# Mutations in a minibinder against an archaeal Toprim protein

The target is a Toprim protein from Archaea.

Target sequence: MSAKDNVEKIFKSLEYLKEKNRSIPIVVEGKNDIRALRRLSFEGEILQLHSRVTIEKFCRNISINHKEVILLLDWDSKGKRLTASLIRHLNSYEVKTDLDFWKLCFSMVSQMSNVESLPSVFYRLASGSGASPHT

Starting minibinder sequence: NGFEDYSEVTLLAARTLPPAELRREIERIESSRDRRRLLDFARRNVPDPDRAYRDFVAALEEILAAAE

Backbone model:
Amino acid sequence: MSAKDNVEKIFKSLEYLKEKNRSIPIVVEGKNDIRALRRLSFEGEILQLHSRVTIEKFCRNISINHKEVILLLDWDSKGKRLTASLIRHLNSYEVKTDLDFWKLCFSMVSQMSNVESLPSVFYRLASGSGASPHT
Amino acid sequence: NGFEDYSEVTLLAARTLPPAELRREIERIESSRDRRRLLDFARRNVPDPDRAYRDFVAALEEILAAAE
Repeated sequence: MSAKDNVEKIFKSLEYLKEKNRSIPIVVEGKNDIRALRRLSFEGEILQLHSRVTIEKFCRNISINHKEVILLLDWDSKGKRLTASLIRHLNSYEVKTDLDFWKLCFSMVSQMSNVESLPSVFYRLASGSGASPHT
Repeated sequence: NGFEDYSEVTLLAARTLPPAELRREIERIESSRDRRRLLDFARRNVPDPDRAYRDFVAALEEILAAAE
């Protein structure tokens, strides 16, 4: 698959995810990640982790109102461990997890590290594909 | 499916762990409580949950062996 095809696939998946987020919440690590997603024009519910709440309690609280969430945490060692823990605990409360976008980013961007950086990563990808940034 | 996603992400994380920490994680995953929970999780998601669980643990052990 060519680099141009990868960029097109990522941006199509990004648009799909924005539409899904209108009804399905996205779980992120913190406030900077929320800010980054708002810069990418995500308009739906975004839930952040809290240091004073256990993962189990966080997931239980999600299960009260949600049957599905999108997981979009960082790709570093800590982020991967949090992601695995969330999948396991949310499954125990019968909440479906959508990891498709996370996996796509990880597989197609060689230096993917954190969600906070997504606006700059996607801007660079769009510029390399010939898309013109607006001034 | 959720069990495959859990397994994939856990294996990716395991490649970044020091051997002593990875060994402790494998011991936790193989404890009777966590084993039962993971088998129940696999049963909701895959047709052969016992094989899926064994393959997952074997993959973790391969990563540990390579790191030691």

All structures and binding changes described here come from a model's predictions, not from measurements.

## Ala13→Gly

Ala13→Gly, in binder helix 1, ranks about level with the starting design, which remains the reference. Alanine rests against target Lys80, whereas glycine hardly reaches it, suggesting that the methyl group contributes little.

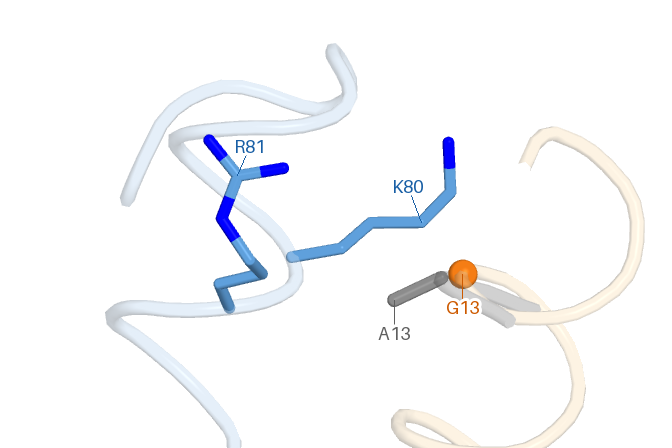
Ala13→Gly beside target Lys80 and Arg81, with the old side chain gray, the new residue orange and target residues blue. Only one of the repeated predictions is pictured each time, with dashes for its possible hydrogen bonds; the text counts only contacts that most of the models share.

## Glu8→Lys

With Glu8→Lys in helix 1, the candidate is predicted to bind far more weakly and is dropped. Glutamate forms a salt bridge with target Lys103, which lysine only grazes. Replacing an attractive charge pair with like charges probably explains the loss.

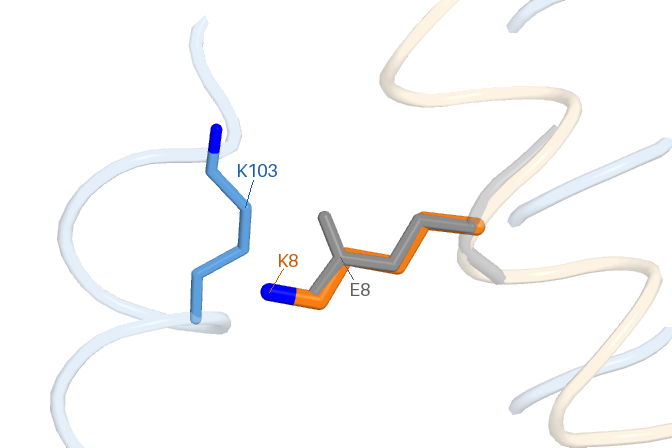
Glu8→Lys beside target Lys103.

## Thr16→Tyr and Arg44→Trp

Thr16→Tyr and Arg44→Trp together rank far worse and are discarded. In the reference, Thr16 in helix 1 hydrogen-bonds to target Ser77, and Arg44 in helix 3 to target Asn91. Bulky rings may suit these polar sites poorly, but the model cannot place this candidate reliably, and neither mutation can be singled out.

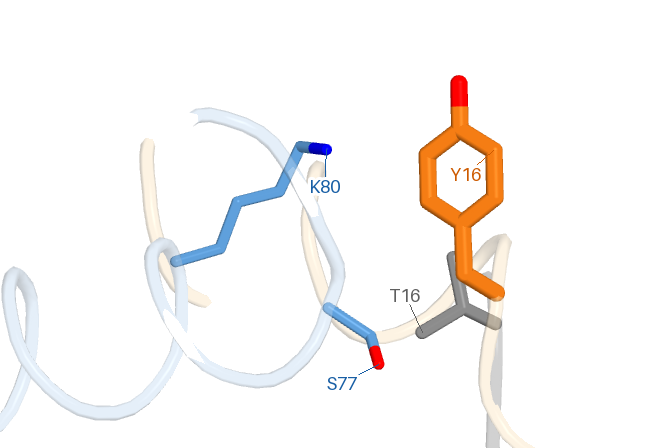
Thr16→Tyr with target Ser77 and Lys80.

## Glu21→Asp and Phe41→His

The candidate carrying Glu21→Asp and Phe41→His comes out behind in the prediction, so the reference stands. In helix 2, the shorter aspartate loses glutamate's salt bridge to target Arg81. In helix 3, phenylalanine lies against target Ile87 and Asn91; histidine meets Arg88 and Asn91, hydrogen-bonding to the latter while binder Arg44 ceases to. Either mutation could be responsible.

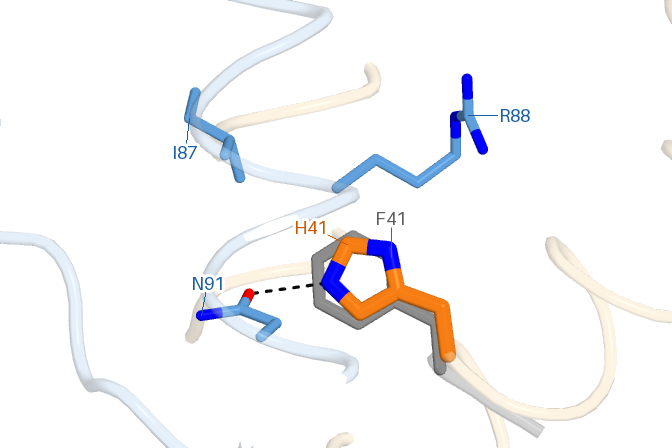
Phe41→His among target Ile87, Arg88 and Asn91.

## Asp5→Leu and Thr16→Asn

Asp5→Leu with Thr16→Asn makes binding far less likely, by the model, and neither is kept. In the reference, Asp5 of helix 1 touches target Leu99 and pairs with Lys103, while binder Thr16 bonds to target Ser77. Leucine cannot form the salt bridge, a plausible cost, but the candidate's placement is too uncertain to assign new contacts.

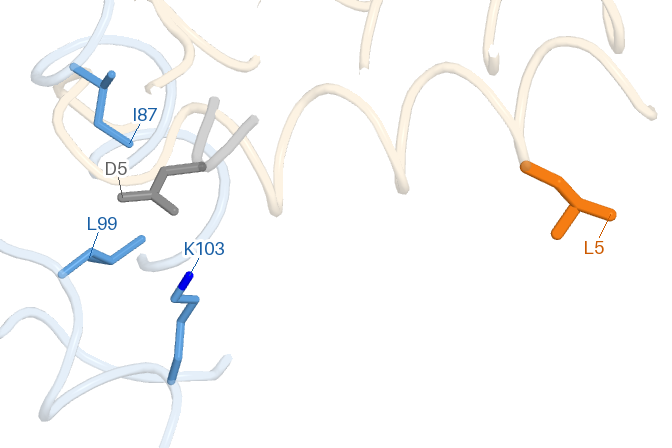
Asp5→Leu overlaid on the reference pose, with target Ile87, Leu99 and Lys103.

## Tyr6→Met and Thr16→Ser

Combining Tyr6→Met and Thr16→Ser in helix 1 is predicted to diminish binding, leaving the reference unchanged. Methionine retains tyrosine's packing against target Ala84 and Ile87 but misses Arg88. Serine, despite its hydroxyl, does not sustain the hydrogen bond to target Ser77. Both losses may matter.

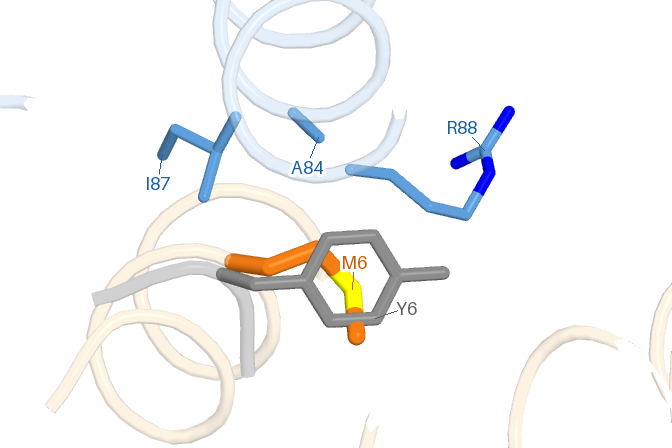
Tyr6→Met with target Ala84, Ile87 and Arg88.

## Tyr6→Ser

Tyr6→Ser alone ranks far worse and is set aside. Serine hydrogen-bonds to the backbone of target Ala84 and still touches Ile87, but gives up the ring's packing against Ala84 and Arg88. A small polar group apparently cannot replace that broad contact surface.

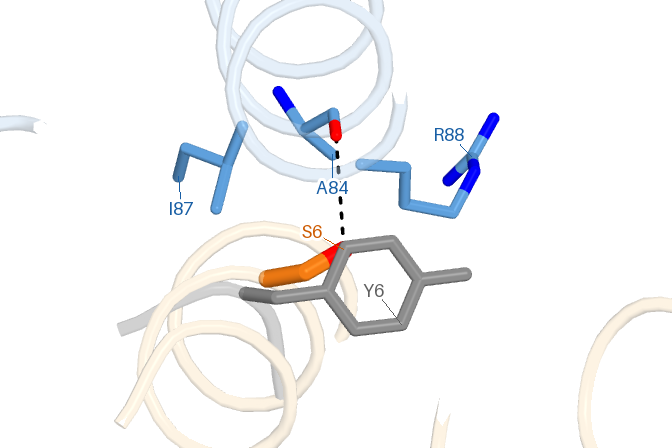
Tyr6→Ser facing target Ala84, Ile87 and Arg88.

## Ala13→Tyr

Ala13→Tyr is predicted to boost binding greatly, and this candidate becomes the reference. Alanine reaches only target Lys80, whereas tyrosine spreads across Ser77, Lys80 and Arg81, although binder Leu17 loses its contact with Arg81. Lysine and arginine have long hydrocarbon stems that can support an aromatic ring, so tyrosine probably covers surface that alanine leaves unused.

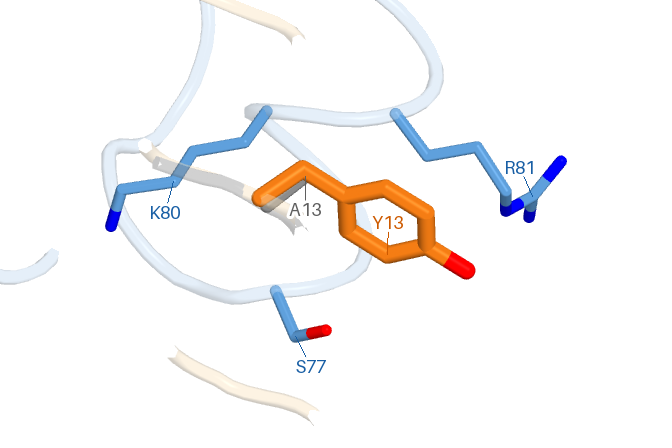
Ala13→Tyr with target Ser77, Lys80 and Arg81.

## Phe41→Leu and Arg44→Asn

Against the new reference, Phe41→Leu with Arg44→Asn falls far behind in the prediction and is dropped. Phenylalanine here contacts target Ile87, Arg88 and Asn91; leucine keeps only Asn91. Asparagine loses arginine's hydrogen bond to that same residue, and some helix 1 packing also disappears. The shorter side chains may lack reach, though their effects are not separated.

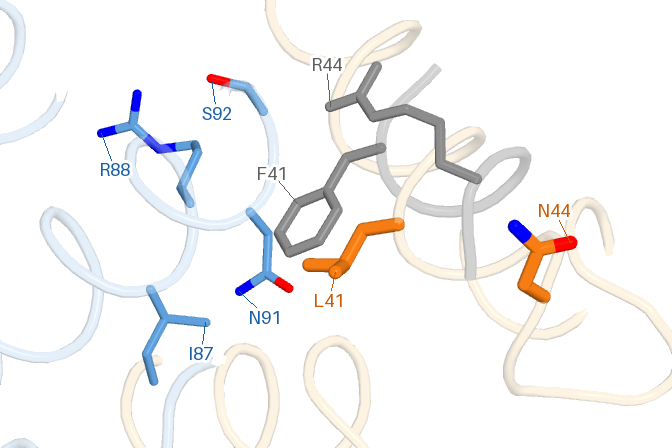
Phe41→Leu and Arg44→Asn with target Ile87, Arg88, Asn91 and Ser92.

## Tyr13→Leu

The Tyr13→Leu candidate is predicted to bind more weakly, so tyrosine stays. Leucine touches the same target residues, Ser77, Lys80 and Arg81, but binder Thr16 no longer packs against Ser77. A large, flat ring seems to fit this patch better than a branched aliphatic group.

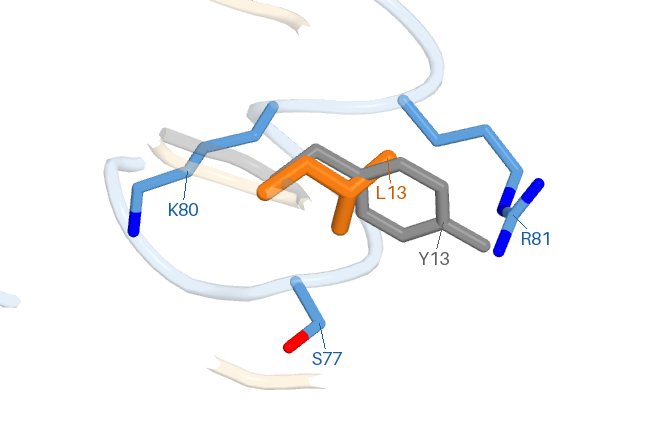
Tyr13→Leu beside target Ser77, Lys80 and Arg81.

## Leu38→Ala

Leu38→Ala, in helix 3, leaves predicted binding essentially unchanged and is not adopted. Leucine only brushes target Arg88, and alanine makes no lasting contact, consistent with a peripheral position. The hydrogen bond from binder Arg44 to target Asn91 also disappears, without evident cost.

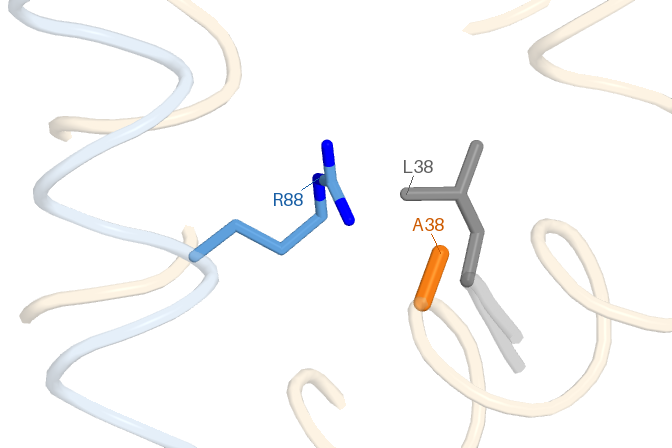
Leu38→Ala near target Arg88.

## Tyr13→Leu and Phe41→Met

Pairing Tyr13→Leu with Phe41→Met ranks worse, and the reference holds. Leucine again keeps tyrosine's partners, while methionine retains target Arg88 and Asn91 but loses Ile87. Binder Glu21 and Glu25 gain salt bridges to target Arg81, yet helix 1 loses some packing. Since Tyr13→Leu alone fares similarly, methionine has no clear additional effect.

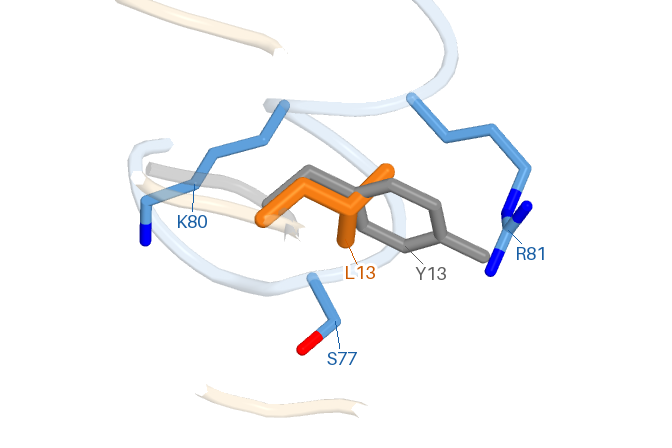
Tyr13→Leu with target Ser77, Lys80 and Arg81.

## Tyr6→Asn

By the model, the Tyr6→Asn candidate is far less likely to bind, and it is discarded. Asparagine still meets target Ile87 and Arg88 but loses Ala84. Together with the serine result, this suggests that position 6 needs a large, mostly nonpolar side chain.

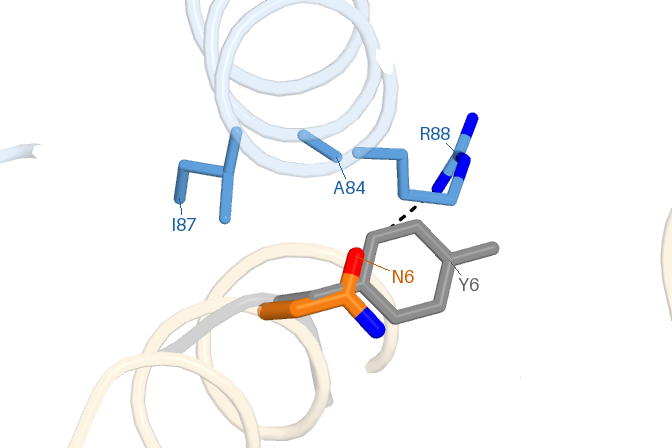
Tyr6→Asn beside target Ala84, Ile87 and Arg88.

## Tyr13→Ala and Pro18→Ser

Predicted binding drops sharply with Tyr13→Ala and Pro18→Ser, and neither is retained. Alanine keeps target Lys80 but gives up Ser77 and Arg81. Binder position 18, in a loop, has no stable target contact as either residue. The earlier gain from Ala13→Tyr alone points to the missing ring as the likely cause.

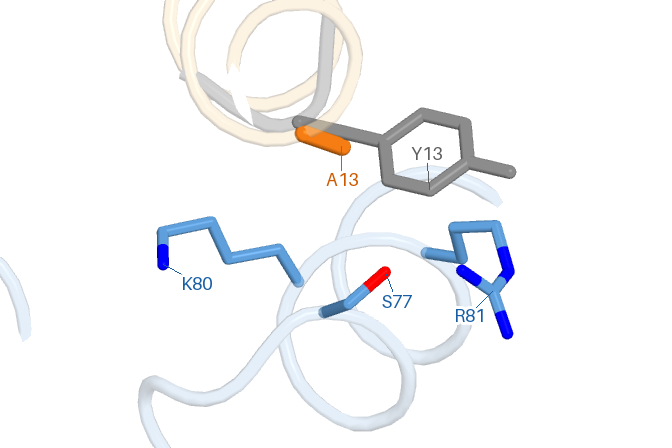
Tyr13→Ala with target Ser77, Lys80 and Arg81.

## Arg44→Tyr

Arg44→Tyr comes out far behind in the prediction, so arginine stays. Its hydrogen bond to target Asn91 is lost, tyrosine finds no consistent partner, and binder Tyr6 leaves target Ile87. The same hydrogen bond vanishes harmlessly with Leu38→Ala, so the contacts do not fully explain this result.

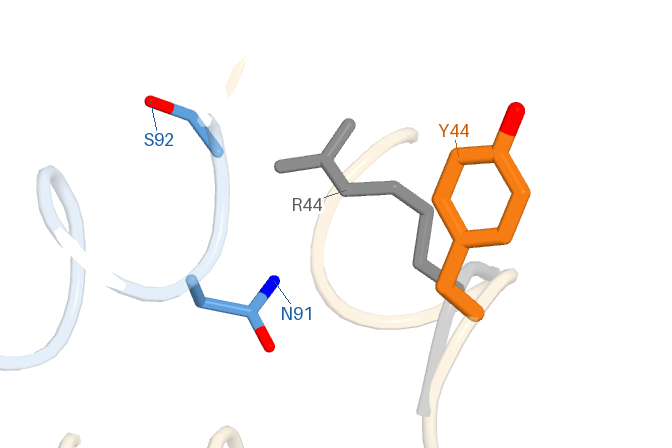
Arg44→Tyr near target Asn91 and Ser92.

## Tyr13→Gln and Arg44→Gly

With Tyr13→Gln and Arg44→Gly, the candidate ranks far worse and is dropped. Glutamine hydrogen-bonds to target Ser77 and touches Lys80 but lacks tyrosine's contact with Arg81; glycine loses the bond to target Asn91. The binder also shifts, and its Thr16 disengages from Ser77. Both positions are sensitive individually, so both mutations may contribute.

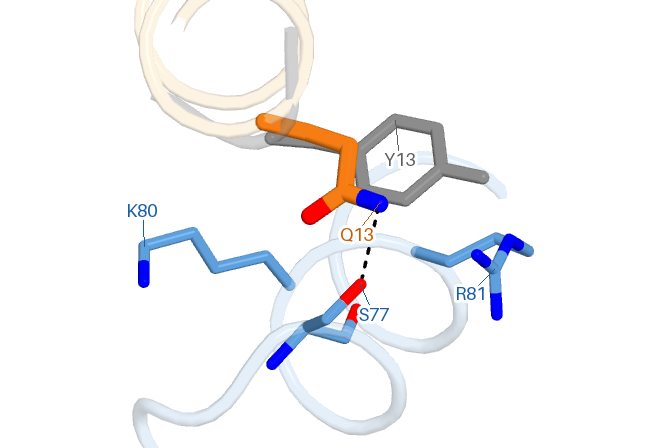
Tyr13→Gln among target Ser77, Lys80 and Arg81.

## Leu17→Tyr and Arg44→Gln

Leu17→Tyr and Arg44→Gln are predicted to diminish binding greatly and are not carried forward. In the reference, loop residue Leu17 skims target Ser77, and binder Arg44 bonds to target Asn91. No reliable arrangement emerges for the candidate. The outcome matches the other Arg44 replacements, though Tyr17 may share responsibility.

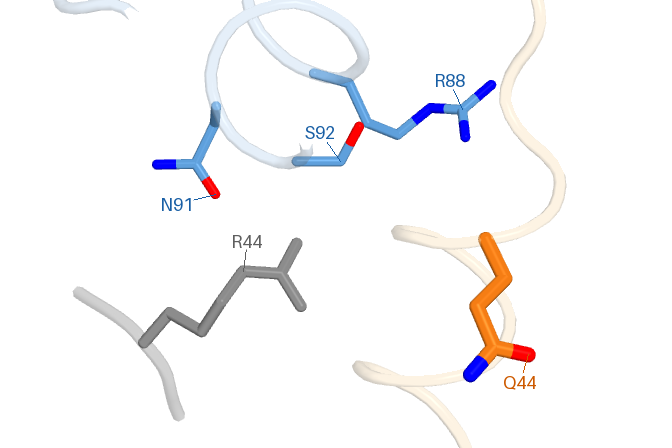
Arg44→Gln overlaid on the reference pose, with target Arg88, Asn91 and Ser92.

## Gly2→Arg

Gly2→Arg, at the start of helix 1, ranks worse and is set aside. Glycine scarcely contacts target Ile87; arginine hydrogen-bonds to target Asn91, while binder Arg44 loses its own bond there. The arginines may compete, although that exchange alone does not explain the decline.

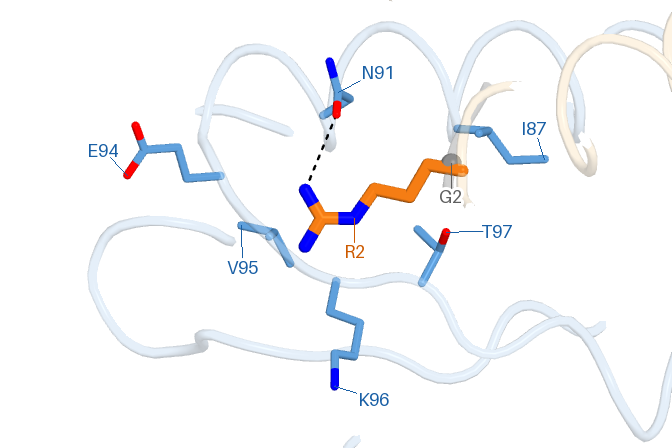
Gly2→Arg with target Ile87, Asn91 and Glu94 through Thr97.

## Gly2→Pro and Thr10→Ser

The candidate with Gly2→Pro and Thr10→Ser is predicted to bind more tightly and becomes the reference. Proline trades glycine's marginal contact with target Ile87 for packing against Asn91, while position 10, also in helix 1, only grazes target Ala84 before and after. Binder Tyr6 loses target Ile87, and binder Arg37 no longer sits near the like-charged target Arg88. Proline may add contact and stiffen the start of the helix, but neither mutation is tested alone.

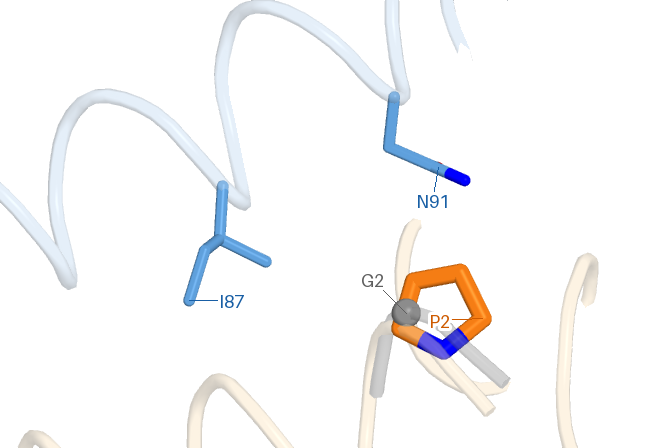
Gly2→Pro beside target Ile87 and Asn91.

## Ala13→Tyr, Gly2→Pro and Thr10→Ser combined

The best design carries Ala13→Tyr, Gly2→Pro and Thr10→Ser, and ranks far better than the start, with a confidently predicted interface.

Final sequence: NPFEDYSEVSLLYARTLPPAELRREIERIESSRDRRRLLDFARRNVPDPDRAYRDFVAALEEILAAAE

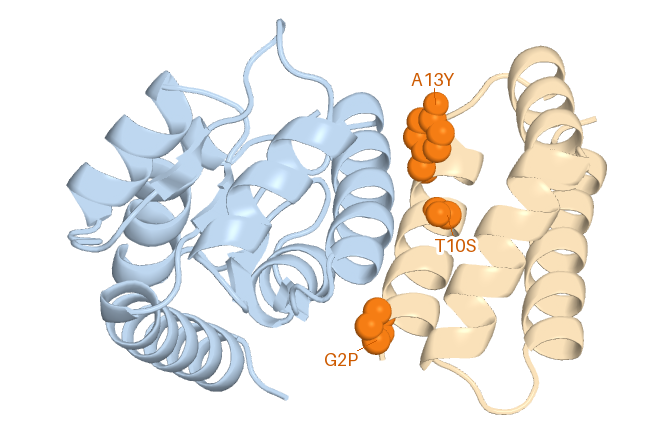
The final complex, with the target pale blue, the binder pale orange and side chains that differ from the start as orange spheres.

The predictions favor an interface carried mainly by binder helix 1, with tyrosine at position 13 across target Ser77, Lys80 and Arg81, and at position 6 against target Ala84 and Arg88. They also favor negative charge facing target Lys103, clearly at Glu8 and possibly at Asp5. Binder Val9 and Leu12 provide nonpolar packing around target Lys80 and Trp102, but are never varied.

Around target Asn91, the predictions favor keeping binder Arg44 and adding Pro2, the latter together with Ser10. Binder Phe41 nearby and Thr16 at target Ser77 appear worth keeping, though they change only in paired mutations. The changes to avoid are positive charge at position 8, small polar residues at 6, smaller replacements for tyrosine at 13, and loss of arginine at 44.